# Mutations in a minibinder against a DUF2267 protein

The target was a DUF2267 domain-containing protein from Actinomycetota.

Target sequence: MSSEPVPEHEPSVPLHIDQLLEQRSVAAGVEALARRNAHHLADMDDAEREDARVLWSEMVAEILGSVRDVLGGRVVKDGPGRAVIILSDHPQEPGEVQAEAIFSPQIEEVPGPDGENQVVATFAQVLGMQVADLLPQLAEQMAADVDDEDDGSIGPSV

Starting binder sequence: RLVVPLLLGSEEELKRAKKKKTPDGKLEVIIDPDPGKEDGWYFRFVFPLLEDEDENVDVRTLIARAFRSGYLSFTLYSKEAARRLAR

Predicted starting complex, target first:
Amino acid sequence: MSSEPVPEHEPSVPLHIDQLLEQRSVAAGVEALARRNAHHLADMDDAEREDARVLWSEMVAEILGSVRDVLGGRVVKDGPGRAVIILSDHPQEPGEVQAEAIFSPQIEEVPGPDGENQVVATFAQVLGMQVADLLPQLAEQMAADVDDEDDGSIGPSV
Amino acid sequence: RLVVPLLLGSEEELKRAKKKKTPDGKLEVIIDPDPGKEDGWYFRFVFPLLEDEDENVDVRTLIARAFRSGYLSFTLYSKEAARRLAR
Repeated sequence: MSSEPVPEHEPSVPLHIDQLLEQRSVAAGVEALARRNAHHLADMDDAEREDARVLWSEMVAEILGSVRDVLGGRVVKDGPGRAVIILSDHPQEPGEVQAEAIFSPQIEEVPGPDGENQVVATFAQVLGMQVADLLPQLAEQMAADVDDEDDGSIGPSV
Repeated sequence: RLVVPLLLGSEEELKRAKKKKTPDGKLEVIIDPDPGKEDGWYFRFVFPLLEDEDENVDVRTLIARAFRSGYLSFTLYSKEAARRLAR
């Protein structure tokens, strides 16, 4: 990955959450088009309907991409601070958890006293960073509580 | 706007970090946040590297770069599971 110039460039939205939101947005757009074209769909066979839905999916994705490009060129510096944390079970390793922390707009780093790095972020973003930092401790606490409940007991002694 | 310390990647944690360059040009960094806890969890990060970087790059720089990009990803990785796989 090449280094990003700061501050004039908007960071890429992380692929995981961006793909999920785009899929749901594209599906909604295709459904709207299907409702508006219900009379044409009724005259089609299954292969024709599938071809139409594929074409509509491509068109909706292209439109949403163009809108996002226009908005992305302006949005980073003026948007409200946000942090999004996504926790997912690992798809292949039982008991492992994937965590993704997404911050918008871009968080800036500044030099601190004694060379310790500091970040400039909104209150919501700082809170999100603190939540992400606590995840291993929380996972350990949850695992310890479950181990204490091995005799069928359920509740706070858990 | 607030100015706060970089929260992840304390100096003590980074001294204990294990680093391995992956075949696709990224750096795997495993951090043990509590080395006295044998049944705890590791952080496992996989960071992209610039073309002139290798495994000697400061992990704090990689974490800060992730924050500047607006995206930080990691896995919580069980120490118990790691021991079973190492057998």

All structures and binding outcomes here were computational predictions, and none was measured.

1. We began with Leu85 to Arg, in the binder's third helix. The starting design had no reliable placement on the target, so we could not say what the leucine touched. By the model's reckoning, the variant was a far stronger binder, and it became the working design. Arg85 lay against target Glu93 and formed a salt bridge with target Glu96. A positive charge beside this acidic loop probably supplied an anchor that leucine could not.

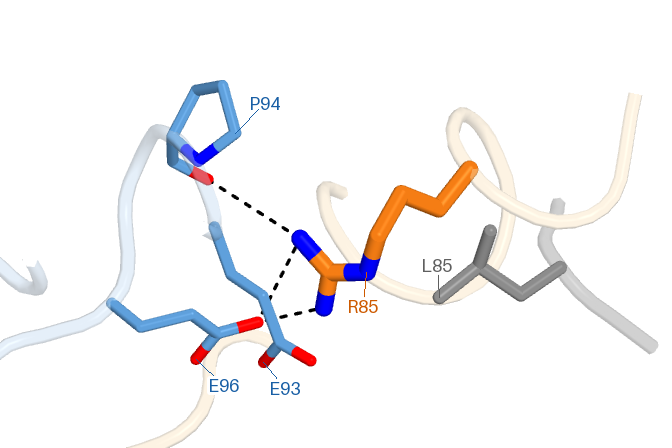
Leu85 to Arg near target Glu93 and Glu96, with the old binder laid onto the new pose, the old side chain gray, the new one orange and the target's residues blue. Dashes in these pictures mark polar contacts in a single prediction; the description keeps to bonds found in a majority of the models.

2. Next came Trp41 to Leu together with Leu76 to Val. Trp41, in the binder's fourth strand, rested on target Pro136, Ala139 and Glu140. Leu76, in the fifth, paired its backbone with target Val97 and packed against Val97, Leu135 and Pro136. The pair was worth a look because it severely impaired predicted binding. No dependable pose remained. Both side chains had shrunk, probably leaving hydrophobic surface uncovered, but we could not divide the blame.

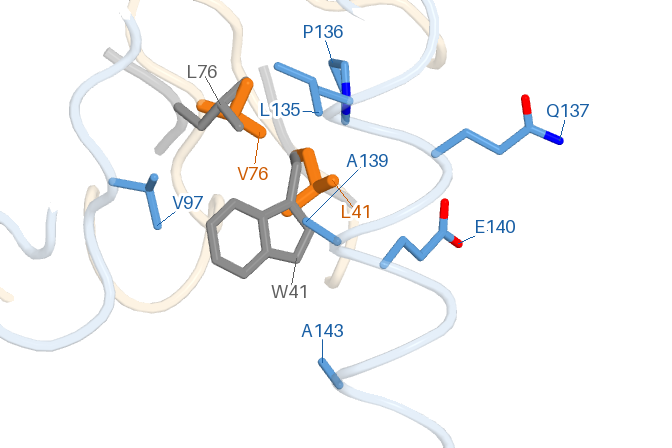
Trp41 to Leu and Leu76 to Val, laid onto the earlier design's pose, near target Val97, Leu135, Pro136, Ala139 and Glu140.

3. This trial combined Leu76 to Trp with Ser78 to Tyr. Leu76 sat among target Val97, Leu135 and Pro136, while the backbone of binder Ser78 hydrogen-bonded to target Glu96. The model expected binding to fall sharply. It could no longer place the binder with confidence. Large rings may have crowded this end of the strand, though neither mutation was tested separately.

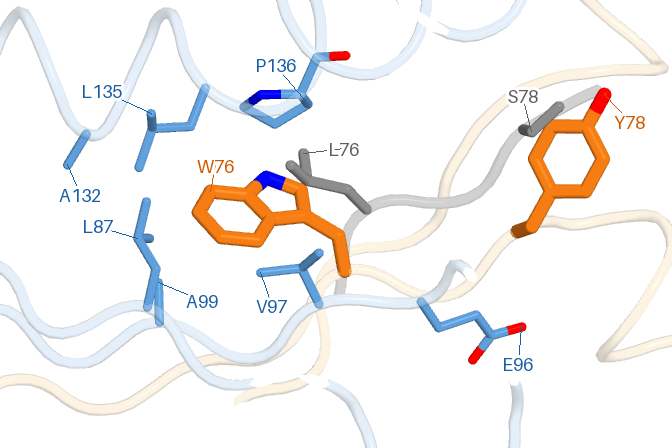
Leu76 to Trp and Ser78 to Tyr, with target Glu96, Val97, Leu135 and Pro136.

4. Val4 to Tyr took us to the binder's first strand, where valine made a backbone hydrogen bond with target Val119 and touched Val126. Taken alone, this mutation was predicted to leave the binder less tightly bound than the working design. Tyrosine kept both contacts and added packing and a hydrogen bond to target Gln130. Those contacts did not explain the loss, although the ring may have been awkward to accommodate.

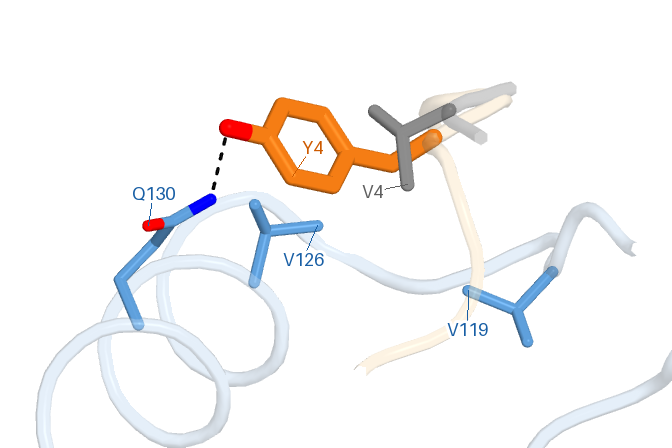
Val4 to Tyr, with target Val119, Val126 and Gln130.

5. Thr75 to Ala changed a fifth-strand residue that only grazed target His90, Val97 and Gln98. The computed consequence for complex formation was a large loss. The variant had no trustworthy pose, which such light contacts hardly explained. Threonine branches close to the backbone and favors strands, so it may have helped hold this one in shape.

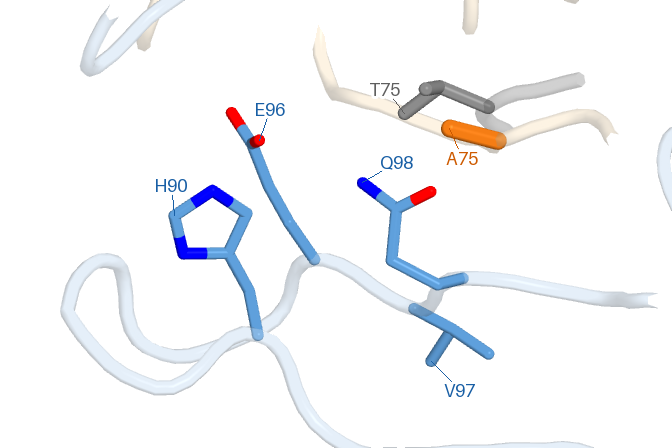
Thr75 to Ala, with target His90, Val97 and Gln98.

6. With Val4 to Trp, we returned to the valine that paired with target Val119 and leaned on Val126. The model judged this variant a much weaker binder than the working design. It found no convincing arrangement for the complex. Tryptophan was bigger than tyrosine and fared worse, suggesting that room here was limited.

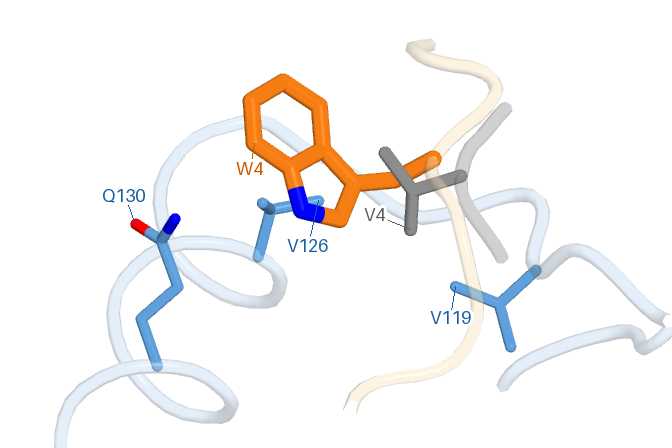
Val4 to Trp, with target Val119, Val126 and Gln130.

7. Phe67 to Gln altered the binder's second helix, where the ring nestled against target Phe103, Ile107 and Met129. What deserved attention was a steep drop in predicted binding. The binder lost its well-defined placement. Those target side chains formed a hydrophobic patch, where a polar amide would probably give up water without finding hydrogen-bond partners.

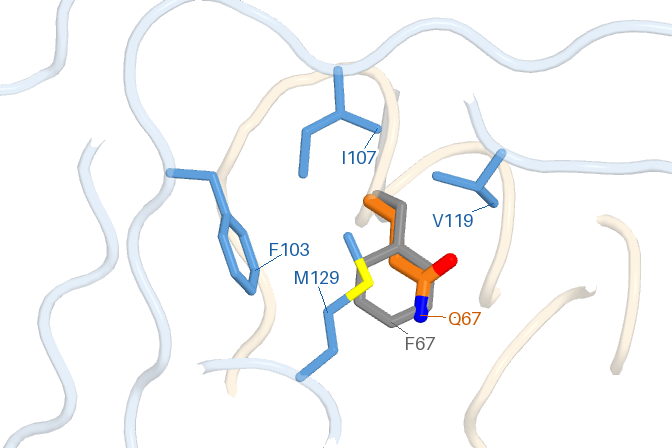
Phe67 to Gln, with target Phe103, Ile107 and Met129.

8. Phe67 to Glu replaced the same ring, in contact with target Phe103, Ile107 and Met129. Here binding was expected to fall a long way. Again there was no reliable pose to inspect. Burying a charge among oily side chains is costly, so this supported the idea that the patch needed a nonpolar partner.

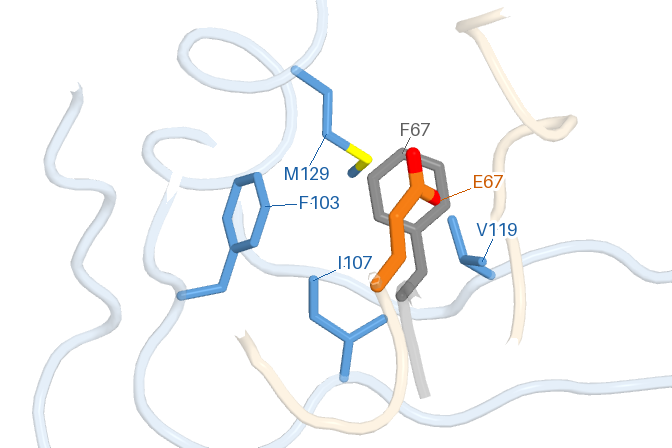
Phe67 to Glu, with target Phe103, Ile107 and Met129.

9. Phe67 to Leu was another substitution for the ring facing target Phe103, Ile107 and Met129. On its own, the model suggested, it might well tighten binding, and the variant became the working design. Leu67 kept the contacts with Phe103 and Met129, though not with Ile107. It preserved the hydrophobic character and perhaps fitted more comfortably than the rigid ring.

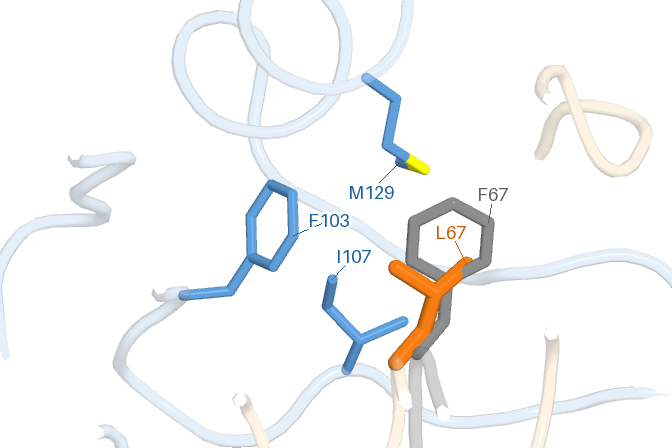
Phe67 to Leu, with target Phe103, Ile107 and Met129.

10. Val3 to Glu changed a first-strand residue that rested against target Gln118. The predicted effect on complex formation was essentially nil, so the working design kept its valine. Glutamate just brushed target Val110, Gln118, Val119 and Val120, while binder Tyr71 gained a contact with target Leu15. The side chain at position 3 seemed to contribute little.

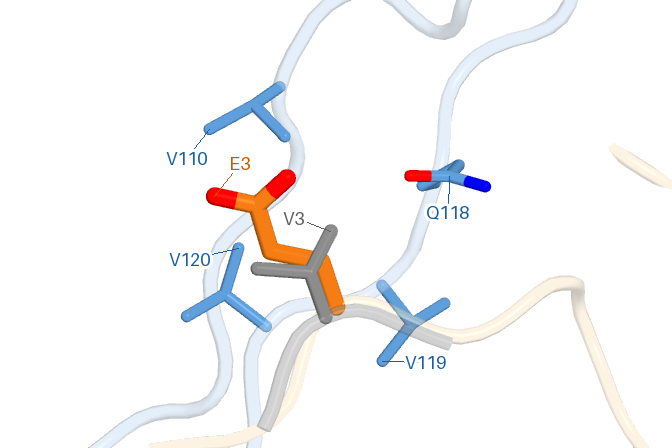
Val3 to Glu, with target Val110, Gln118, Val119 and Val120.

11. Val4 to Asn revisited the binder's contact with the backbone of target Val119 and with Val126. In the model's estimate, this was a weaker binder than the working design. Asparagine kept the backbone pairing, added a hydrogen bond to the Val119 backbone and touched target Gln118, but lost Val126. Elsewhere, binder Leu67 reached target Ile107, and binder Ser69 hydrogen-bonded to target Gln106. These additions apparently could not replace valine's compact hydrophobic fit.

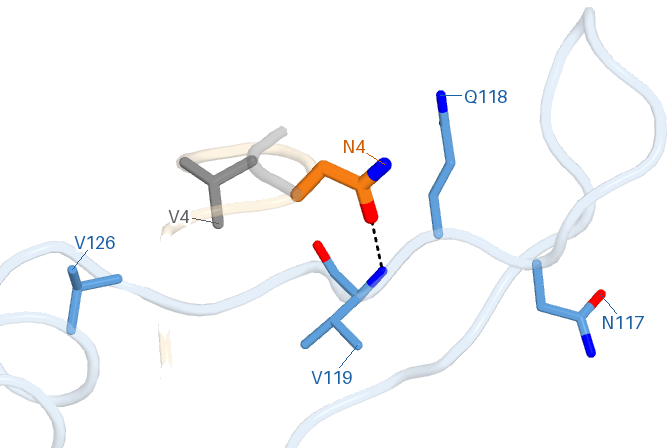
Val4 to Asn, with target Gln118, Val119 and Val126.

12. Leu67 to Val came together with Gly70 to Lys. Leu67 touched target Phe103 and Met129, and Gly70, in the following binder loop, shared a backbone hydrogen bond with Phe103. The combination was notable for greatly impairing modelled binding. No credible pose emerged. Valine suits helices poorly, and lysine may have resisted a turn that glycine allowed, so either could have been responsible.

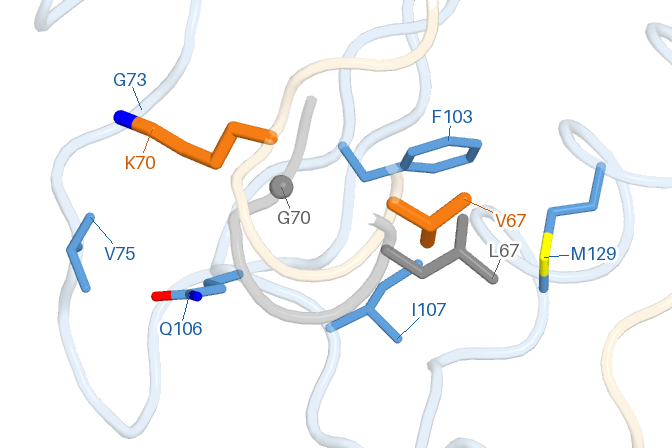
Leu67 to Val and Gly70 to Lys, with target Phe103, Gln106, Ile107 and Met129.

13. Thr75 to Leu brought us back to the threonine lightly touching target His90, Val97 and Gln98. The model expected binding to drop steeply. Leucine did pack against target Glu96, so the contacts offered no clear explanation. Like alanine, it lacked threonine's hydroxyl and its branch near the backbone, either of which might have mattered.

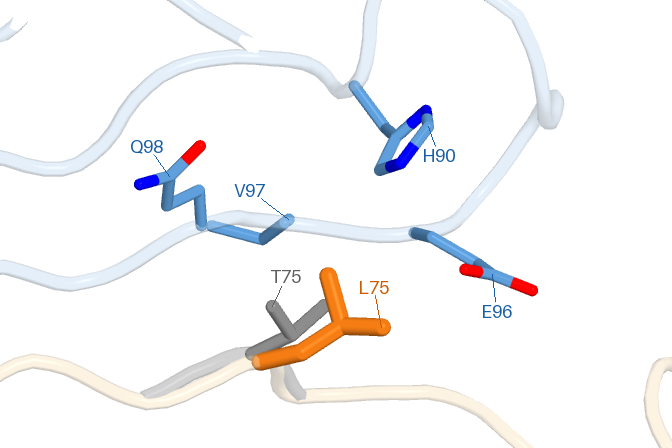
Thr75 to Leu, with target His90, Glu96, Val97 and Gln98.

14. Ala64 to Met changed a second-helix residue that touched target Glu109. By itself, this mutation was predicted to give tighter binding, and it joined the working design. Methionine kept that contact and reached target Val119. Binder Leu6 also gained Val119, and binder Arg60 met target Glu116 and hydrogen-bonded to the backbone of target Asn117, while binder Leu7 lost target Met129. The longer, flexible side chain probably filled space that alanine had left open.

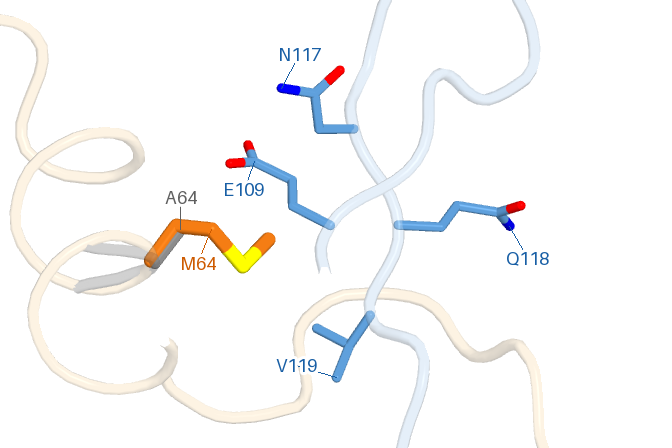
Ala64 to Met, with target Glu109, Asn117 and Val119.

15. Leu14 to Trp was paired with Tyr77 to Arg. Leu14, in the binder's first helix, had no consistent contact with the target, while Tyr77, in the fifth strand, lay against target Glu96. The computed result for complex formation was a gain, and both mutations were kept. Trp14 made no lasting contact either, but Arg77 retained the packing and added a salt bridge to Glu96. Binder Arg60 gained a salt bridge with target Glu109, and binder Thr75 and Arg85 picked up packing against target Glu96 and Glu93, respectively. Charge pairing was a plausible reason, although neither mutation was isolated.

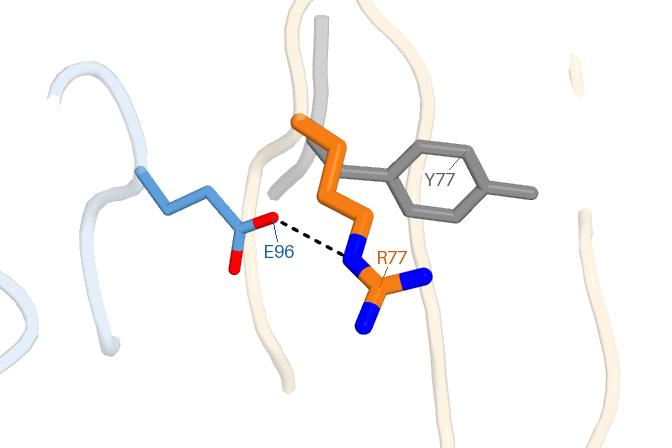
Tyr77 to Arg, with target Glu96.

That variant was the best overall, with a confidently modelled interface and far better predicted binding than the start. It carried Leu14 to Trp, Ala64 to Met, Phe67 to Leu, Tyr77 to Arg and Leu85 to Arg.

Final binder sequence: RLVVPLLLGSEEEWKRAKKKKTPDGKLEVIIDPDPGKEDGWYFRFVFPLLEDEDENVDVRTLIMRALRSGYLSFTLRSKEAARRRAR

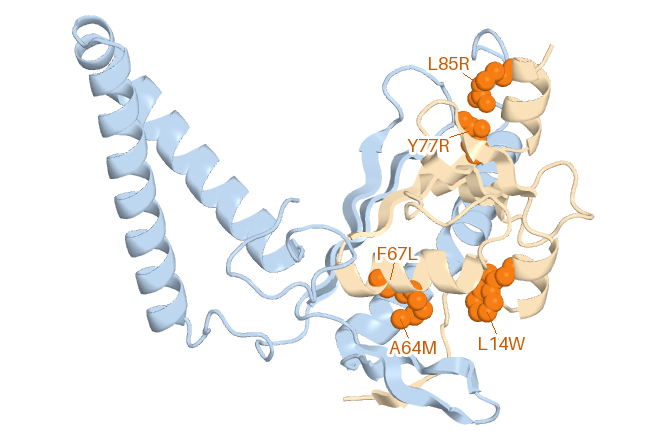
The whole final complex, with the target pale blue, the binder pale orange and the side chains that differ from the start as orange spheres.

So what did this target want? The predictions favored backbone pairing along two stretches: binder Leu2 and Val4 with target Ala121 and Val119, and binder Gly70, Leu72, Phe74 and Leu76 with target Phe103, Ala101, Ala99 and Val97. Around those, they favored hydrophobic side chains of suitable size on the binder: valine at 4, methionine at 64 and leucine at 67, with Trp41 and Leu76 retained against the target helix around Pro136. They also favored positive charge facing the target's glutamates, with Arg77 and Arg85 at the loop bearing Glu93 and Glu96, and Arg60 beside Glu109 and Glu116.

The predictions argued against large rings or asparagine at binder position 4, polar or acidic residues at 67, and trading Thr75 for alanine or leucine. Mutations at Trp41, Gly70, Leu76 and Ser78 were tried only in pairs, all with large predicted losses, so the cautious reading was to leave those residues alone.